Antibody mutations against a cupin barrel protein

A glutamate sits in a loop between two strands of the target, offering both its carboxylate and its backbone to hydrogen-bonding partners. The target is a Cupin 2 conserved barrel domain-containing protein from Hymenobacteraceae, possibly a single domain of it, and the binder is an antibody Fv. All structures and outcomes here come from computational prediction, and real binding may differ.

Target sequence: MKMNIPEQLEFKDDKPATLQLKNTDKQHTIVIGLKKGQILKKHFSATPALLIVLKGLIAFEMEGTTTQVAALNTFDIPPTIPHEVTGVEESIFLLIKDKA

Starting design: VH: DVQLQESGPSLVKPSQTLSLTCSVTGDSITSYSLSWIRKFPGNRLEYMGYVSYSGSTYYNPSLKSRISITRDTSKNQYYLDLNSVTTEDTATYYCANNQGDYWGQGTLVTVSA VL: DIVLTQSPATLSVTPGNSVSLSCRASQSVLQLLHWYQQKSHESPRLLIKFASIRMSGIPSRFSGSGSGTDFTLSINSVETEDFGMYFCQQALQPNRTFGGGTKLEIK

In silico complex, binder last:
């Protein structure tokens, strides 16, 4: 079934926008929307994840380093390491998480 | 609220080791990466290094042979050791989280004979 | 190391007027540049993160702009509480570096 992410994703003032795309026994795919300056606060996962930027520009902070990730670029998130994402611009990205 | 507080000696003799503690209240240090920064007379700031959430360290290359940054999660404290100090190490020393939104008040350390 | 050059070194301003502080990097730092304020006998205070994101609790008269090598901190209608030192800091490399600072003083 077709899904239009911009139509379904509602940006919010007080927290990141989220949209569940797929949740299977093997993986969980979530869309995150950030207004400029919004932060997906520090967290981690027990399993690896793949971050894919669909629109905008984010700053990915992990282990004392910051990586700027633009639209159509990806970032491999290692398991168990805390990280935080800031919307440098209004941004939409995917998080594709493995399941144990 | 998270608070950081530096402590240690205010006077250290040349060739000795400068040892400082950063005590954290209001949250567990397992949630943070922490930096040490110093401000020299004349208002120049120097980034000294950090210890990450996982315990990995990064040190400024100009200090790498002399610096050690460690932590004790049970005491909720970070430590700075700077070996073989000279008068050029006289500065105000700060601890701060890597994002830069929490800073200690700073502690002045004078290196003098 | 990435060298950050701040200008002017000292900026004298009458309260109510607006000012711009410059920070120039020796190589591109993308948008990974932060601005701090430090008043006498205080710790640095983070004002602007990632070139243009004003931190919570920072008055709206502060704003940041720029990318790459040229960055500006603007203070619209300076107040007496604003004087002090202003530093830029790059966060592209693990070996973070600071600019030499701009002293903002009341004319």
């Amino acid at each position: 079934m077709k899904m239009n992410i911009p139509e379904q994703l509602e940006f919010k003032d007080d927290k990141p926008a989220t949209l569940q795309l797929k949740n299977t026994d093997k993986q969980h795919t979530i869309v995150i929307g950030l207004k400029k300056g919004q932060i997906l606060k520090k967290h981690f996962s027990a399993t690896p994840a793949l971050l894919i930027v669909l629109k905008g520009l984010i700053a990915f902070e992990m282990e004392g380093t910051t990586t700027q990730v633009a639209a159509l670029n990806t970032f491999d998130i290692p398991p168990t390491i805390p990280h935080e994402v800031t919307g440098v611009e209004e941004s939409i990205f995917l998080l594709i998480k493995d399941k144990a | 609220d998270v608070q950081l507080q530096e402590s240690g000696p205010s006077l250290v003799k040349p060739s000795q080791t400068l040892s400082l503690t950063c005590s954290v209240t209001g949250d567990s240090i397992t949630s943070y990466s922490l930096s040490w920064i110093r401000k020299f007379p004349g208002n120049r700031l120097e980034y000294m290094g950090y210890v990450s959430y996982s315990g990995s360290t990064y040190y400024n290359p100009s200090l790498k042979s002399r610096i050690s940054i460690t932590r004790d999660t049970s005491k909720n404290q970070y430590y700075l050791d700077l070996n073989s100090v000279t008068t050029e190490d006289t500065a105000t020393y700060y601890c701060a989280n890597n994002q830069g939104d929490y800073w200690g008040q700073g502690t002045l350390v004078t290196v003098s004979a | 190391d990435i060298v950050l050059t701040q200008s002017p070194a000292t900026l004298s301003v009458t309260p109510g007027n607006s000012v711009s502080l410059s920070c120039r990097a020796s190589q591109s730092v993308l948008q990974l540049l932060h601005w701090y304020q430090q008043k006498s006998h205080e710790s640095p205070r983070l004002l602007i993160k990632f070139a243009s994101i004003r931190m919570s609790g920072i008055p709206s008269r502060f704003s940041g702009s720029g990318s790459g090598t040229d960055f500006t901190l603007s203070i619209n209608s300076v107040e007496t509480e604003d004087f002090g030192m202003y530093f830029c800091q790059q966060a592209l490399q693990p070996n973070r570096t600071f600019g030499g600072g701009t002293k903002l003083e009341i004319k």

Numbering runs sequentially along each chain, not by an antibody scheme. Binder residues are marked VH or VL, and unmarked residues belong to the target. The loop glutamate is Glu63, which faces CDR-H2 at the start, while VL covers strand residues including Ala59, Thr66, Gln68 and Thr86. Each trial is built on the best design so far, called the reference, and is compared with it.

Trial 1. VL N95P puts proline in CDR-L3, replacing an asparagine that has no lasting contact with the target. The variant ranks far lower, and the model cannot place it on the target with confidence. No lost side-chain contact explains this. Proline restricts the backbone and removes its amide hydrogen, so it may distort the loop that presents neighboring VL Arg96 to the backbone of Gly64.

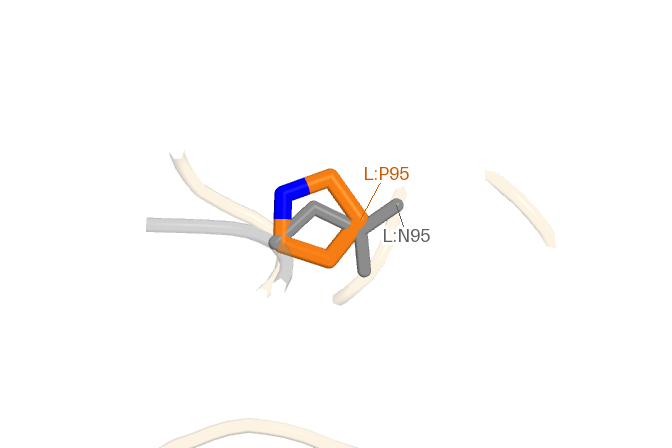
VL N95P, with no target residue near enough to draw; close-ups show the old side chain in gray, the new one in orange and target residues in blue. Throughout, dashed lines are the polar contacts of just the one model drawn; the text goes by what most predictions agree on, which may be fewer bonds.

Trial 2. VH S52Y enlarges a CDR-H2 serine that lies against Glu63 and donates a hydrogen bond to it. The result ranks much lower, with no reliable binding mode. Tyrosine also has a hydroxyl, but carries it at the far end of a ring. A position this close to the target loop probably needs its donor on a short side chain.

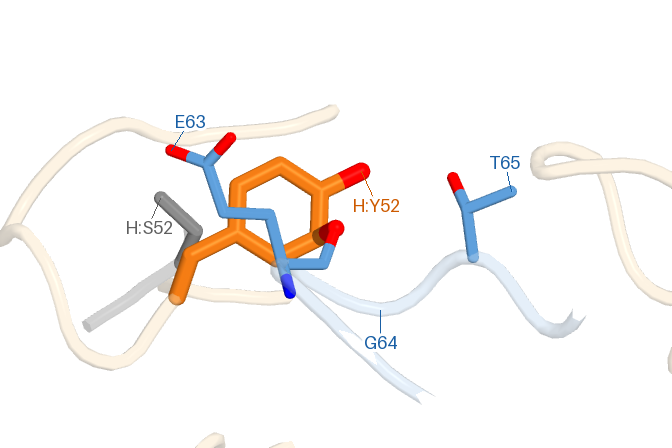
VH S52Y beside Glu63, Gly64 and Thr65.

Trial 3. VH Y50E/S52K changes two CDR-H2 residues together. VH Tyr50 hydrogen-bonds to the backbone of Glu63 and rests on Gly64, while VH Ser52 has its own hydrogen bond to Glu63. The pair ranks lower. VH Glu50 only grazes the loop, and VH Lys52 leans on Glu63 without forming the salt bridge its charge might suggest. Losing the hydrogen bonds is a likely cost, though the effect cannot be divided between the mutations.

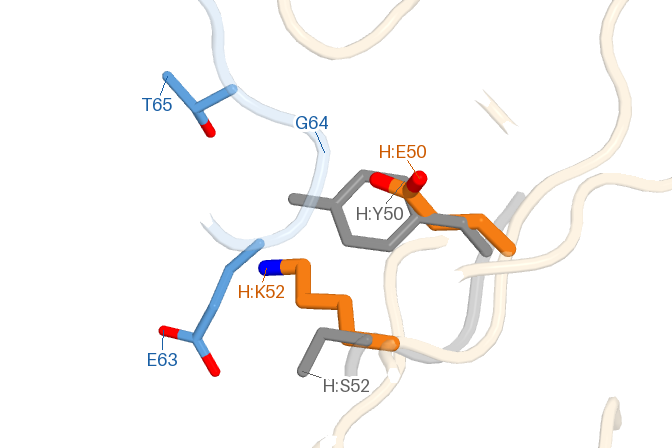
VH Y50E/S52K with Glu63, Gly64 and Thr65.

Trial 4. VH S54H replaces another CDR-H2 serine that hydrogen-bonds to Glu63. This design ranks far below the reference, and its placement is uncertain. Histidine can donate a hydrogen bond, but its ring is larger and more rigid than the serine side chain, and may be unable to meet the glutamate at a suitable distance and angle.

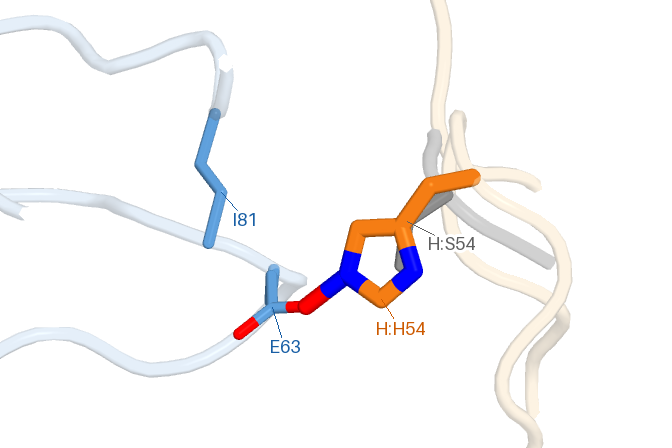
VH S54H near Glu63 and Ile81.

Trial 5. VL F50W expands the CDR-L2 phenylalanine that covers Ala59, Thr66, Thr86 and Val88. The ranking falls steeply, and no dependable complex emerges. Alanine, valine and the threonine methyl groups offer a nonpolar surface that suits an aromatic ring. Tryptophan keeps that character, so its extra bulk or its ring NH is the likely difficulty.

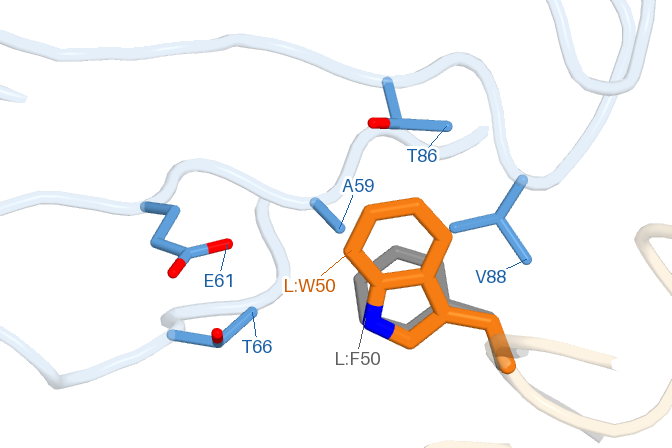
VL F50W among Ala59, Glu61, Thr66, Thr86 and Val88.

Trial 6. VL L32Q puts an amide in place of the CDR-L1 leucine that sits against Thr66. It ranks far lower, leaving the model unsure where the antibody goes. The leucine shares Thr66 with VL Phe50, so the two plausibly form one nonpolar patch. Glutamine there would have to give up water, perhaps without finding a hydrogen-bonding partner in return.

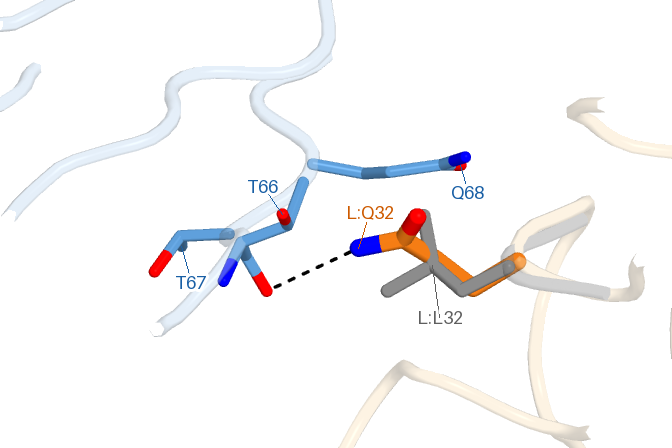
VL L32Q next to Thr66, Thr67 and Gln68.

Trial 7. VH Y53I/VL F50H alters an aromatic residue in each chain. VH Tyr53 in CDR-H2 rests on Pro82, and VL Phe50 covers the patch around Ala59 and Val88. Together the mutations rank much lower and give no trustworthy pose. Histidine is more polar than phenylalanine, and isoleucine lacks the flat face and hydroxyl of tyrosine. Either or both could be responsible.

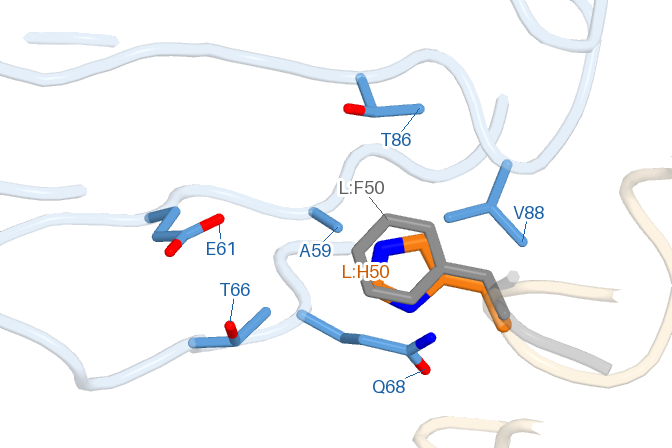
The VL F50H mutation with Ala59, Glu61, Thr66, Gln68, Thr86 and Val88.

Trial 8. VL F50Q exchanges the ring over Ala59, Thr66, Thr86 and Val88 for a flexible, polar side chain. Once more the variant ranks far lower and cannot be positioned reliably. Glutamine has the reach but lacks a broad nonpolar face. Taken with the tryptophan result, this suggests that both size and hydrophobicity matter here.

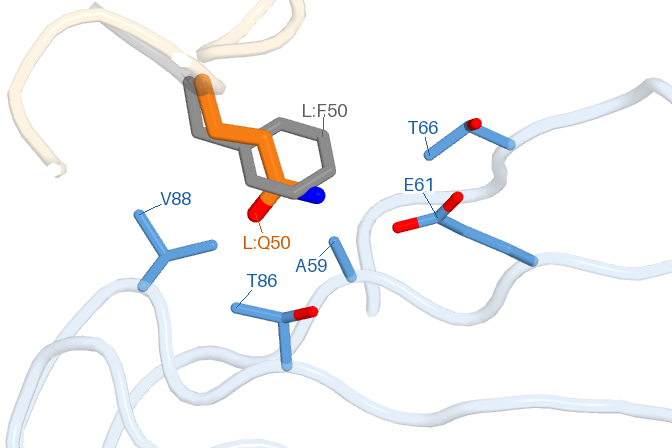
VL F50Q laid onto the reference pose, with Ala59, Glu61, Thr66, Thr86 and Val88.

Trial 9. VH S54I substitutes a branched hydrocarbon for the serine that hydrogen-bonds to Glu63. A large drop in rank follows, with no settled binding mode. Isoleucine has no side-chain donor for the carboxylate and may crowd it. Since histidine also ranks far lower, the position seems to need a residue that is both small and polar.

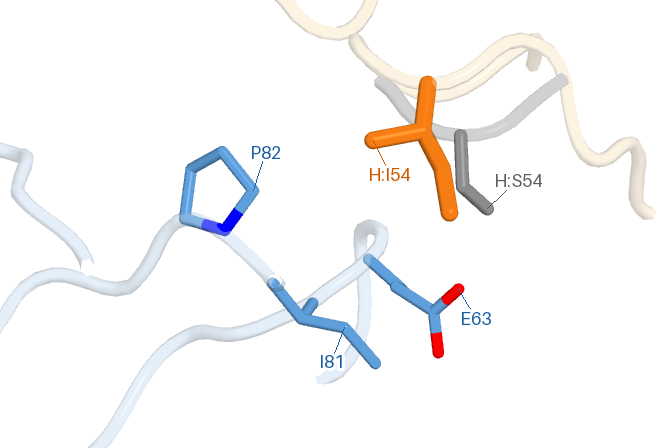
VH S54I near Glu63, Ile81 and Pro82.

Trial 10. VH Y53F removes just the hydroxyl from the tyrosine lying on Pro82. The design ranks lower. The phenylalanine ring still lies on Pro82, so the contacts do not account for the difference. One possibility is that a polar tip is useful in this spot, which is near the charged side chains of Lys42 and Glu63.

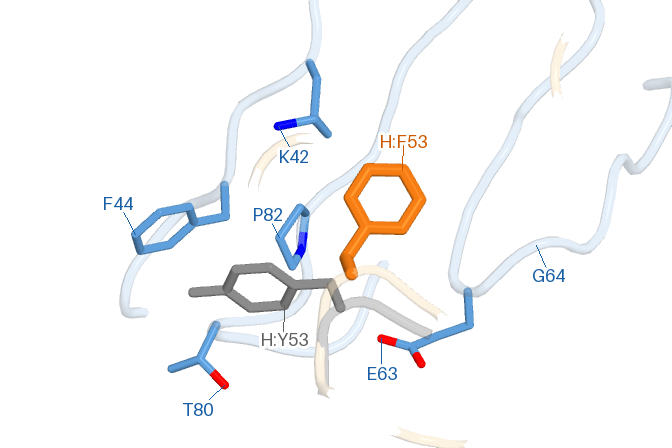
VH Y53F with Lys42, Phe44, Glu63, Gly64, Thr80 and Pro82.

Trial 11. VL P94N replaces a CDR-L3 proline that only brushes Thr65. The variant ranks higher and becomes the reference. VL Asn94 forms a hydrogen bond to Thr65, which the proline side chain cannot do. The gain probably comes from pairing a short amide with a polar residue already within reach, though a less constrained loop may also help.

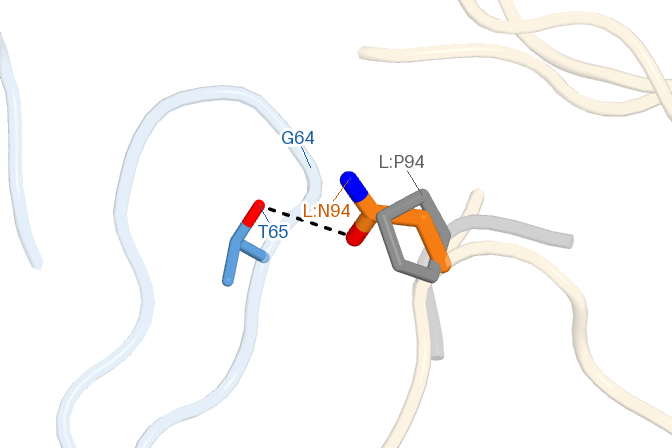
VL P94N beside Gly64 and Thr65.

Trial 12. VH S31K lengthens a CDR-H1 serine whose backbone hydrogen-bonds to Lys42. It ranks below the reference. That bond disappears, and VH Lys31 makes only glancing contact with Lys42. VH Tyr53 gains packing on Glu63 and a hydrogen bond to the backbone of Pro82, but these evidently do not compensate. A positive charge near the target's lysine may shift the loop, showing how a side-chain change can cost a backbone contact.

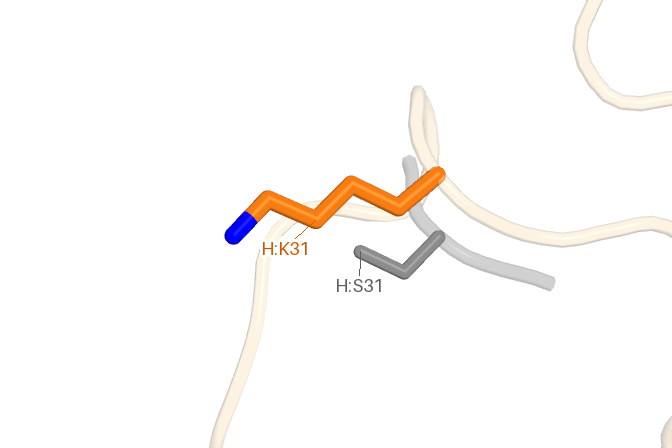
VH S31K, with no target residue close enough to be drawn.

Trial 13. VL F50V puts a small, branched side chain in place of the ring on Ala59, Thr66, Thr86 and Val88. The design ranks far lower. The antibody adopts a different pose, in which VL Val50 meets Phe44, Ala46 and Thr80. Valine is nonpolar but probably too short to span the original patch. None of the larger, smaller or more polar replacements tried matches phenylalanine.

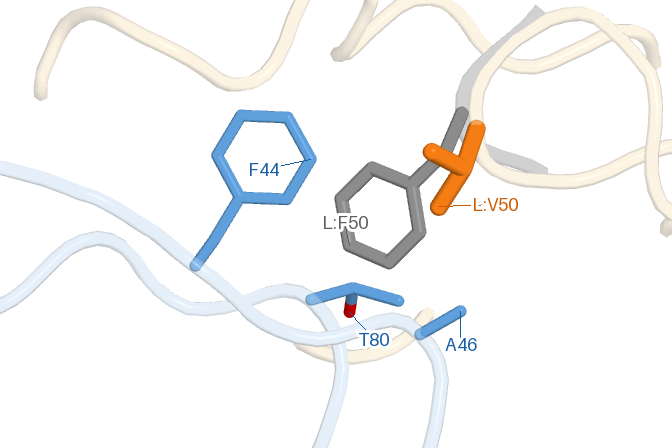
VL F50V with Phe44, Ala46 and Thr80, the reference binder laid onto the variant's pose.

Trial 14. VH Y32Q changes a CDR-H1 tyrosine that makes no consistent contact with the target. This variant ranks far higher and is carried forward as the reference. VH Gln32 itself hardly reaches Lys42, and the new hydrogen bonds appear elsewhere. VH Ser33 bonds to the backbone of Gly64, and the backbones of VH Tyr53 and VH Ser54 bond to Glu63. The effect therefore looks indirect: removing the ring may let CDR-H1 and CDR-H2 settle more closely around the target loop.

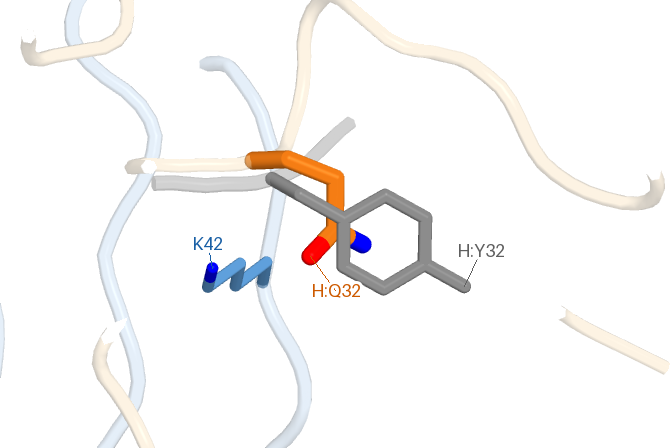
VH Y32Q and Lys42.

Trial 15. VL S52R replaces the CDR-L2 serine that hydrogen-bonds to Lys36. The ranking goes down. VL Arg52 scarcely meets Lys36, and a hydrogen bond from VH Gln99 to Glu84, present in the reference, is lost as well. Serine can accept a hydrogen bond from lysine, whereas arginine is a donor with the same charge. As in trial 12, a basic residue appears poorly suited to facing a target lysine.

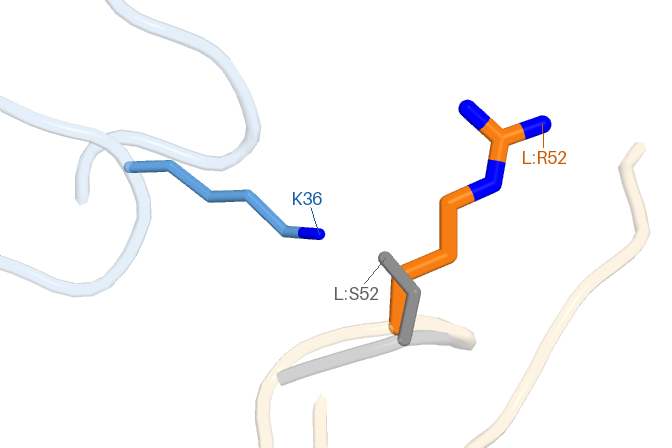
VL S52R and Lys36.

Trial 16. VH Y53E/VL A91V combines mutations in CDR-H2 and CDR-L3. VH Tyr53 rests on Pro82 and bonds to Glu63 through its backbone, while VL Ala91 is in marginal contact with Thr66. The combination ranks higher, and both mutations enter the reference. VH Glu53 gives up the tyrosine's contacts and forms a salt bridge with Lys42, although it also lies close to the like charge of Glu63. VL Val91 still only skims Thr66. At Glu61, VH Gln99 gains a hydrogen bond and packing, while the salt bridge from framework residue VL Lys49 is lost. The pairing with Lys42 is a plausible contributor and fits the preference for a polar tip suggested by trial 10, but neither mutation is tested alone.

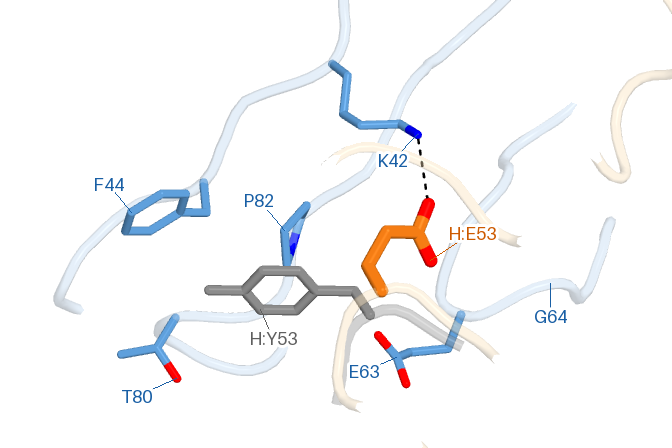
The VH Y53E mutation with Lys42, Phe44, Glu63, Gly64, Thr80 and Pro82.

Trial 17. VL L30G removes the side chain of a CDR-L1 leucine that lies against Gln68. The variant ranks about level with the reference, which is kept. VL Gly30 retains only faint contact with Gln68, while VL Gln31 gains a hydrogen bond to Glu89. The new bond may offset the lost packing, or the leucine may contribute little to begin with.

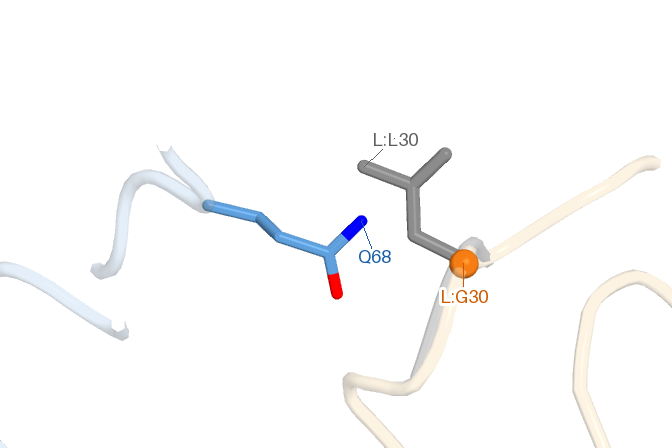
VL L30G beside Gln68.

The best design is that of trial 16, carrying VH Y32Q/Y53E and VL A91V/P94N. It ranks far higher than the starting design, and its interface is predicted with confidence.

Final design: VH: DVQLQESGPSLVKPSQTLSLTCSVTGDSITSQSLSWIRKFPGNRLEYMGYVSESGSTYYNPSLKSRISITRDTSKNQYYLDLNSVTTEDTATYYCANNQGDYWGQGTLVTVSA VL: DIVLTQSPATLSVTPGNSVSLSCRASQSVLQLLHWYQQKSHESPRLLIKFASIRMSGIPSRFSGSGSGTDFTLSINSVETEDFGMYFCQQVLQNNRTFGGGTKLEIK

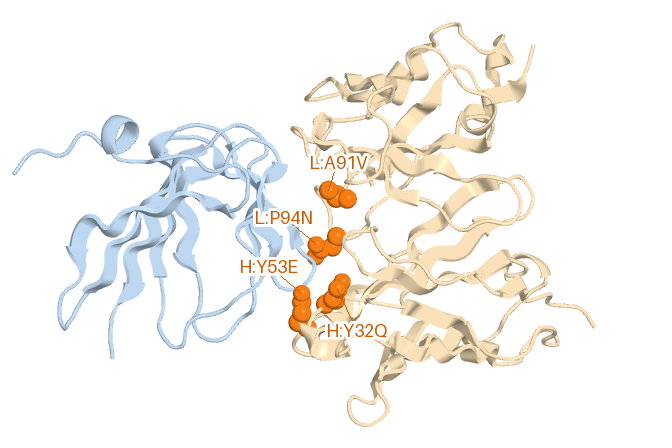
The whole final complex, with the target in pale blue, the binder in pale orange and the side chains that differ from the start as orange spheres.

The predictions favor a binder that surrounds the Glu63 and Gly64 loop with hydrogen bonds. Small hydroxyl side chains at VH 52 and VH 54 suit Glu63, while VH Tyr50, VH Ser33, VH Asn98 and VL Arg96 engage the loop's backbone. On the adjoining strands, the preference is for nonpolar cover of a particular size: phenylalanine at VL 50 over Ala59, Thr66, Thr86 and Val88, with leucine at VL 32 beside it.

Around these anchors, the modelled interface favors polar partners: asparagine at VL 94 for Thr65, and serines at VL 52 and VH 31 for Lys36 and Lys42. VH Gln99 serves Glu61 and Glu84. Glutamate at VH 53 complements Lys42, though its benefit is seen only together with valine at VL 91. Glutamine is strongly preferred to tyrosine at VH 32, apparently for its effect on neighboring residues, while VL 30 tolerates glycine.

The predictions argue against bulk at the serines facing Glu63, replacement of VL Phe50, a polar amide at VL 32, basic residues opposite Lys36 or Lys42, and proline at VL 95.